Interviewer: How does the starting minibinder sit on its target, 50S ribosomal protein L6?

Target sequence: MVIGVTEGFTKKLQLVGVGYRAAVKGNVINLSLGFSHPVDHQLPAGITAECPTQTEIVLKGADKQVIGQVAADLRAYRRPEPYKGKGVRYADEVVRTKEAKKK

Starting design: PSPVGAVSAAIDFLERNPGASVEEIRDVMDDVVVALADARETDLILLVNDMWMRMRAAGPHIDQRELRRFLRRLRRELRRRQ

This is the structural model for those sequences.
């Protein structure tokens, strides 16, 4: 049986907030999001993560739905505030205020 | 607001509030980071976070003169990128 997973799926998150940071050690993502202590998030089987910078998390895996769920769980730790935009965002997320700004 | 605008507001705040608490300073710096993120200036966010973490590690107070100097450099770079 040949598994047809050749490139997989990726999802990138960005941490927005002074002093927010993320690191990956093995299959655990450690987050500093302004709480009194850091958050440790265990990755499910088949999902890997890396942090190209301390404010970015890249999730990779063969199952797009699992990647989406992990991304949503990470974002839920600090959802972007409507009027401030501080929080954990999807990297391509446009924080809606009134209308999107042009590029 | 634009990144230049957010940085200018932070500088103005520090100049008018030499006794500001770390919490109040963090609030204006969060506004700077949000504006940088909205403008997709992600490399500058890293610089802001590095400066913040170093200042917080240096002691219980924020060196506001050093922070204002950093913010003026940041604003200069943002204007160059326009």
């Amino acid at each position: 049986m040949v598994i047809g997973v050749t490139e997989g799926f990726t999802k990138k998150l960005q941490l927005v907030g002074v002093g927010y940071r993320a690191a990956v050690k093995g299959n655990v993502i450690n987050l500093s999001l302004g709480f009194s202590h850091p958050v440790d998030h265990q990755l499910p089987a088949g999902i890997t993560a890396e942090c190209p910078t301390q404010t970015e998390i890249v999730l990779k895996g063969a199952d797009k739905q699992v990647i989406g769920q992990v991304a949503a769980d990470l974002r839920a730790y600090r959802r972007p505030e409507p009027y401030k935009g501080k929080g954990v965002r999807y990297a391509d997320e446009v924080v809606r205020t009134k209308e999107a700004k042009k590029k | 607001p634009s990144p230049v605008g957010a940085v200018s507001a932070a500088i103005d705040f520090l100049e008018r509030n030499p006794g500001a608490s770390v919490e109040e300073i963090r609030d204006v710096m969060d506004d700077v980071v949000v504006a940088l993120a909205d403008a997709r200036e992600t490399d500058l966010i890293l610089l802001v976070n590095d400066m913040w973490m170093r200042m917080r590690a240096a002691g219980p107070h924020i060196d506001q003169r050093e922070l204002r100097r950093f913010l003026r450099r940041l604003r200069r770079e943002l204007r160059r990128r326009q």

Designer: The structures and binding changes here are all computed predictions, not laboratory measurements. The binder's helix 2 lies against target V16 to V18 and a loop bearing K84 and K86. Helix 3 reaches target V18, G19 and T53.

Interviewer: What does the first step, D27S/D30M/L46R, do?

Designer: On helix 2, D27 forms a salt bridge with target K84, while D30 pairs with target K86 and hydrogen-bonds to the V18 backbone. On helix 3, L46 rests against target T53. Predicted affinity decreases sharply, and no reliable binding pose emerges. Losing two acids beside lysines is a plausible cause, though the substitutions can't be separated.

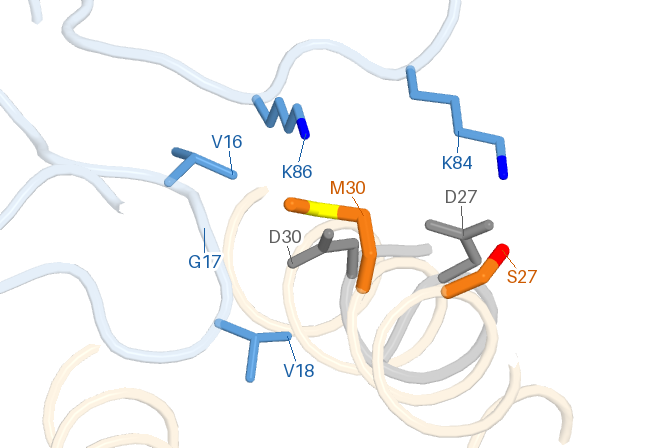
Binder D30M and D27S near target V18, K84 and K86, with old side chains gray, new ones orange and target residues blue. These views use one predicted model apiece and draw its polar contacts as dashes; the text goes by what most predictions agree on, which may be fewer bonds.

Interviewer: What about D30N alone?

Designer: This replaces the acid facing target K86 with a similarly sized amide. It is predicted to be deleterious, and the binder's placement becomes uncertain. Asparagine can still hydrogen-bond, so the charge probably matters.

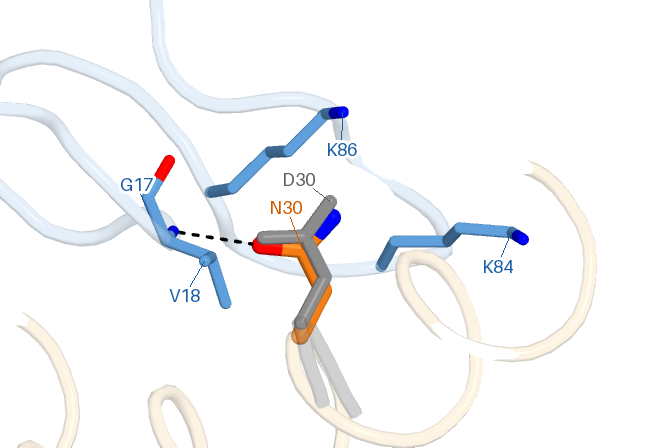
Binder D30N near target V18 and K86.

Interviewer: And V34E?

Designer: V34, on helix 2, lies against target K84, G85 and K86. The variant is expected to be a much weaker binder, with no dependable pose. Despite the nearby lysines, this spot may suit a compact nonpolar group, since burying a charge is costly.

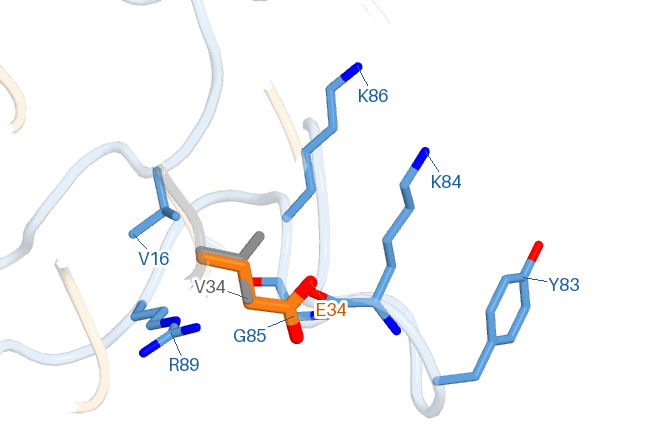
Binder V34E, overlaid on the earlier pose, near target K84, G85 and K86.

Interviewer: How does V34D/L46E fare?

Designer: The valine meets that same target loop, and the leucine meets target T53. The pair comes out far behind in the prediction and can't be placed reliably. That fits position 34 disfavoring acids, although L46E may contribute.

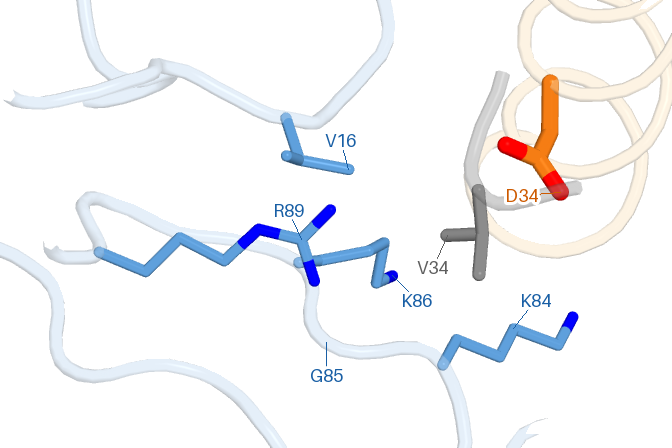
Binder V34D near target K84, G85 and K86.

Interviewer: What happens with D27Y/N49M/M53Q?

Designer: D27 pairs with target K84. On helix 3, N49 hydrogen-bonds to the target's G19 backbone, and M53 grazes target R21 and Q54. Predicted affinity is much lower, with no clear docking arrangement. Giving up both a salt bridge and a backbone hydrogen bond could explain it.

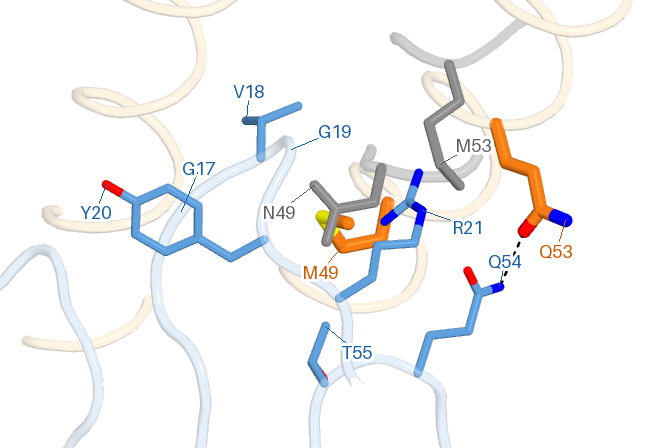
Binder N49M and M53Q near target G19, R21 and Q54.

Interviewer: And R26M?

Designer: R26, on helix 2, holds a positive charge close to target K86. The substitution is predicted to be neutral, so the starting design remains the running best. Methionine settles against target V18, but trading a like charge for that contact apparently gains little.

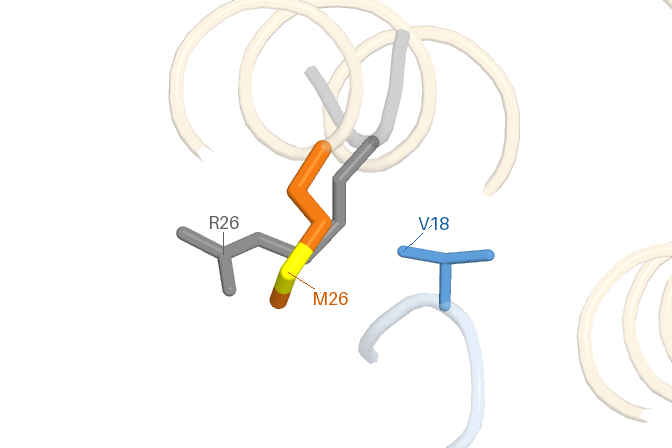
Binder R26M near target V18.

Interviewer: What does M29V/D30T do?

Designer: M29, on helix 2, brushes target V18, and D30 links the target's V18 backbone and K86. The pair is predicted to be strongly deleterious, leaving the pose unresolved. Threonine lacks the charge, and both new residues branch near the backbone, which may destabilize the helix.

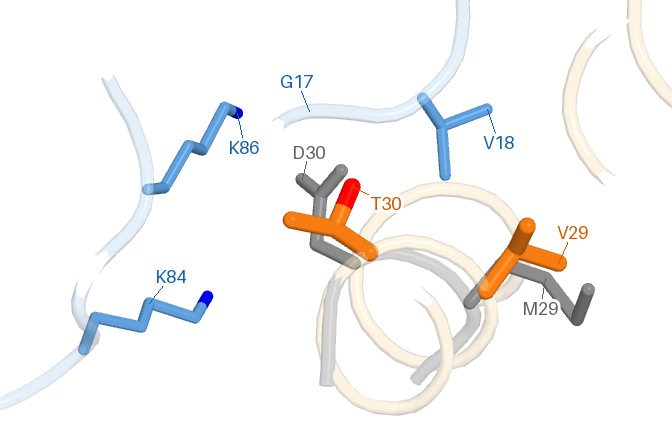
Binder D30T and M29V, overlaid on the earlier pose, near target V18 and K86.

Interviewer: What about D30Y?

Designer: Besides its polar bonds, the aspartate fits against target V18 and K86. Predicted affinity decreases with tyrosine, and no trustworthy pose results. As with asparagine, the missing charge is a likely reason.

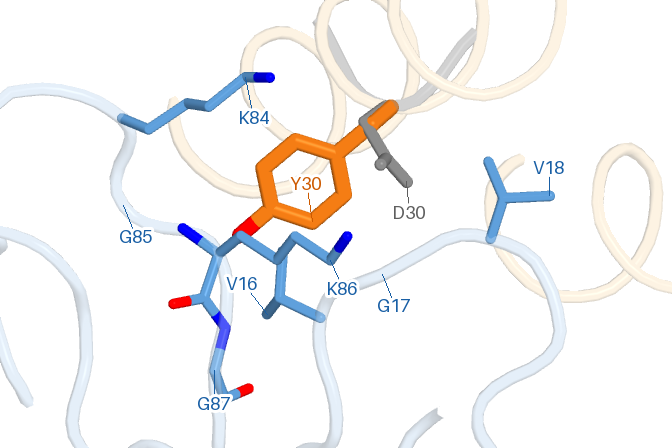
Binder D30Y, overlaid on the earlier pose, near target V18 and K86.

Interviewer: How does R26M/A37L/M53L compare?

Designer: R26 sits near target K86, A37 on helix 2 touches target V16, and M53 skims target R21 and Q54. This comes out ahead in the prediction and becomes the running best. L37 reaches target Q14, L53 lies against target G19 and R21, and M26 makes only glancing contacts. Binder M29 gains packing against target V18, while binder D30 and V33 lose some of theirs. The leucines may fill the interface better, since R26M alone changes little, but neither is isolated.

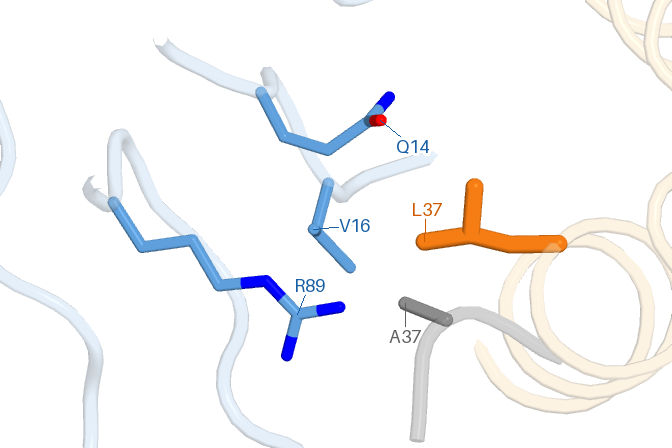
Binder A37L near target Q14 and V16.

Interviewer: From that design, what does M29F/N49D do?

Designer: M29 rests on target V18, and N49 now hydrogen-bonds to the backbone of target G19 and Y20. Predicted affinity decreases steeply, with no reliable placement. Aspartate lacks asparagine's hydrogen-bond donor, and phenylalanine may crowd the target loop. Either could be responsible.

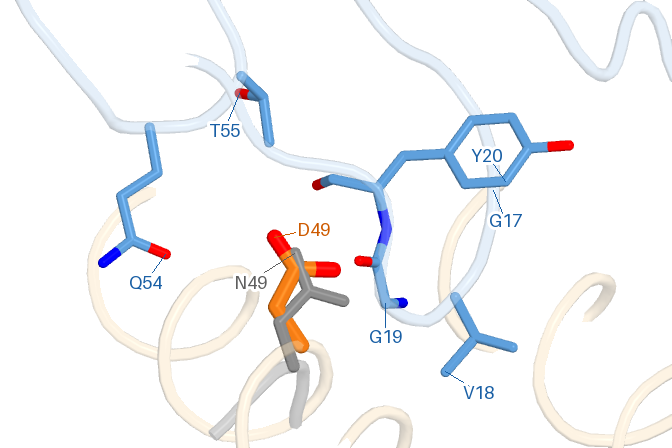
Binder N49D, overlaid on the earlier pose, near target G19 and Y20.

Interviewer: And M26R/E41Q/L53E?

Designer: M26 lightly touches target V18 and K86, loop residue E41 has no lasting target contact, and L53 covers target G19 and R21. The variant is expected to be a far weaker binder, and its pose is uncertain. Losing leucine's packing while restoring a positive charge near target K86 may be the cost.

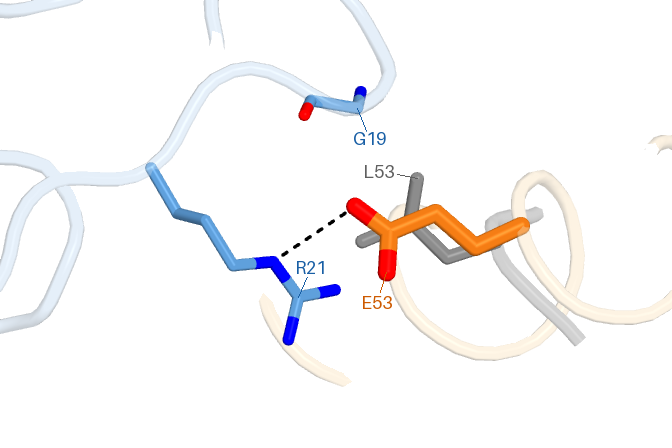
Binder L53E near target G19 and R21.

Interviewer: What happens with D30H/L46E?

Designer: D30 bonds to target V18 and K86, and L46 now lies against target Q54. Predicted affinity is much lower. H30 touches target V16 and K86, and E46 still meets target Q54, but position 30's salt bridge and hydrogen bond are gone. Packing seems a poor replacement, though the glutamate may also hurt.

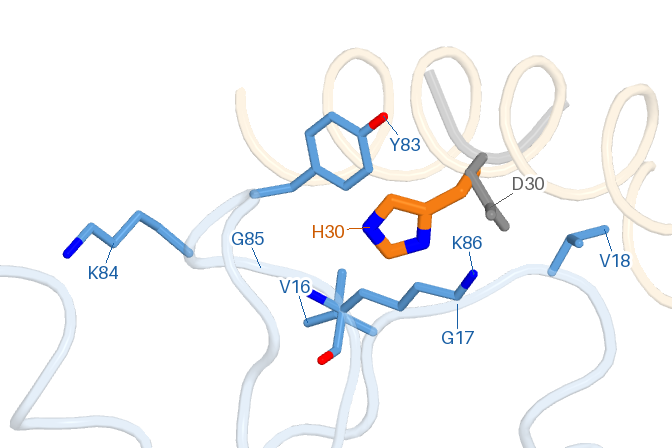
Binder D30H near target V16, V18 and K86.

Interviewer: How about L37D/N49Q?

Designer: L37 contacts target Q14, and N49 holds the backbone of target G19 and Y20. This step comes out far behind in the prediction, without a settled pose. Aspartate removes nonpolar surface, and glutamine may be too long for those backbone bonds.

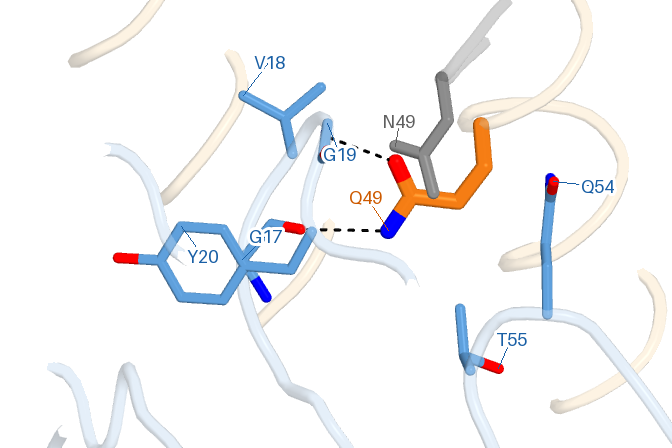
Binder N49Q near target G19 and Y20.

Interviewer: And L46Q?

Designer: The leucine leans on target Q54. Predicted affinity increases, making this the running best. Glutamine keeps the same partner, so the contacts don't explain the gain. An uncharged polar side chain may simply suit this polar loop.

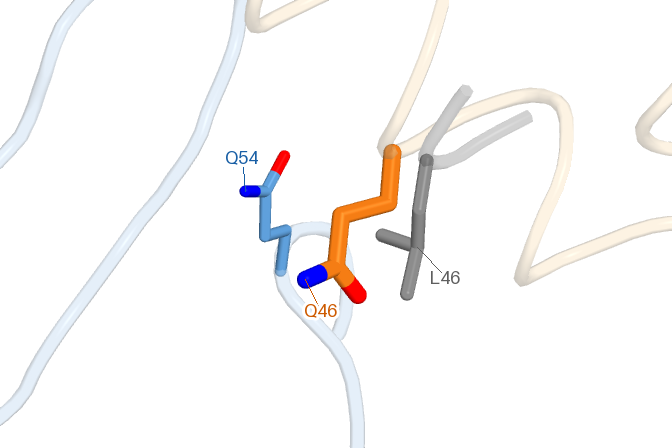
Binder L46Q near target Q54.

Interviewer: What does I45V/L47R do?

Designer: Both sit on helix 3, where I45 grazes target T55 and L47 has no consistent target contact. The pair is predicted to be beneficial and joins the running best. V45 still only grazes, R47 finds no steady partner, and binder L37 loses its contact with target Q14. None of this accounts for the improvement.

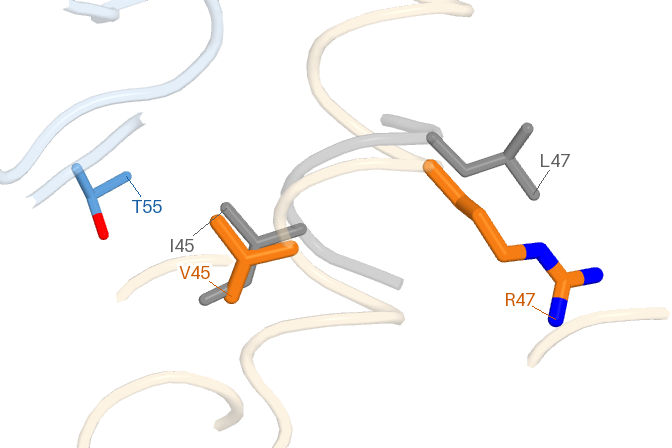
Binder I45V and L47R, shown with target T55.

Interviewer: How does N49V/H61M/E66A fare?

Designer: N49 now bonds to target Q54 as well as the G19 and Y20 backbone. H61, in a loop, and E66, on helix 4, have no steady target partners. The combination is predicted to be strongly deleterious and yields no convincing pose. Valine's side chain cannot hydrogen-bond, making N49V the likeliest cause, though it isn't isolated.

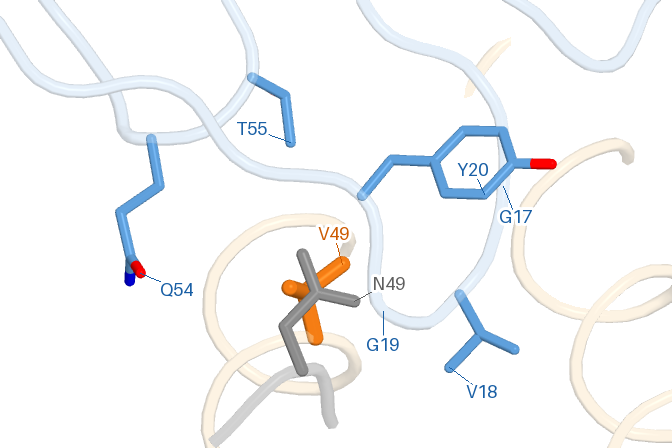
Binder N49V near target G19, Y20 and Q54.

Interviewer: What about V33A/L53E/P60D?

Designer: V33, on helix 2, touches target V18, L53 covers target G19 and R21, and loop residue P60 makes no regular contact. Predicted affinity is lower. A33 still meets target V18, and binder L37 gains target T55. E53 forms a salt bridge with target R21 but no longer covers G19. The charge pair may not repay the lost nonpolar surface, although the three effects are entangled.

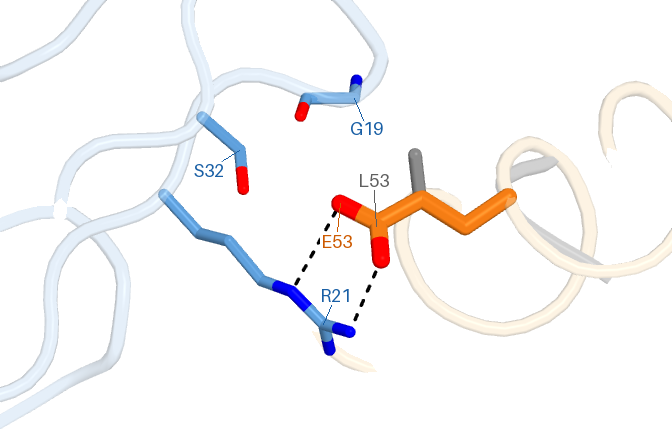
Binder L53E near target G19 and R21.

Interviewer: And D27N/D31A?

Designer: Both of these helix 2 aspartates form salt bridges with target K84, and D27 also has a backbone hydrogen bond to it. The variant is expected to be a weaker binder. N27 only brushes that lysine and A31 has no steady contact, suggesting that at least one of the charges is useful.

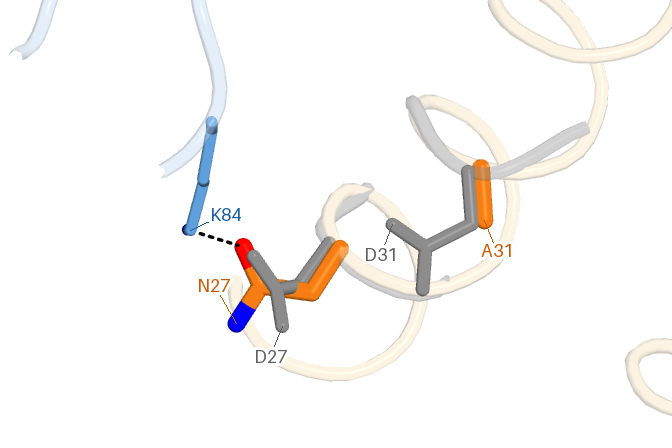
Binder D27N and D31A near target K84.

Interviewer: Which design is best overall?

Designer: The one carrying R26M/A37L/I45V/L46Q/L47R/M53L. Its predicted affinity is far higher than the starting design's, and its interface is modelled with confidence.

Final design: PSPVGAVSAAIDFLERNPGASVEEIMDVMDDVVVALLDARETDLVQRVNDMWLRMRAAGPHIDQRELRRFLRRLRRELRRRQ

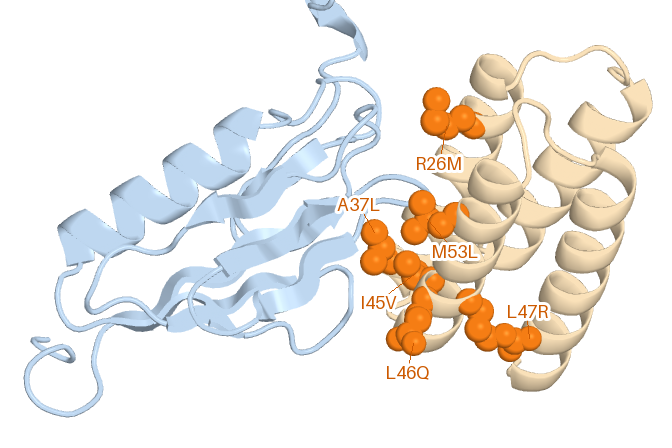
The final complex, with the target pale blue, the binder pale orange and side chains that differ from the start as orange spheres.

Interviewer: So what does this target want from a binder?

Designer: The predictions favor acids facing the target's lysines: binder D30 for K86, and binder D27 and D31 for K84. The evidence is clearest for D30, which also bonds to the target's V18 backbone. They favor asparagine at binder position 49 for the target's G19 and Y20 backbone, although its replacements always come with other substitutions.

Around these polar anchors, nonpolar binder residues supply the packing: M29, V33 and W52 on target V18, L37 on target V16, and L53 on target G19 and R21. Target Q54 takes polar partners in binder Q46 and D50, with D50 also pairing with target R21.

The predictions argue against removing the charge at binder position 30 or putting an acid at 34, and, less certainly, against acids at 37, 46 or 53. A nearby positive charge on the target is not reason enough to give up a nonpolar contact.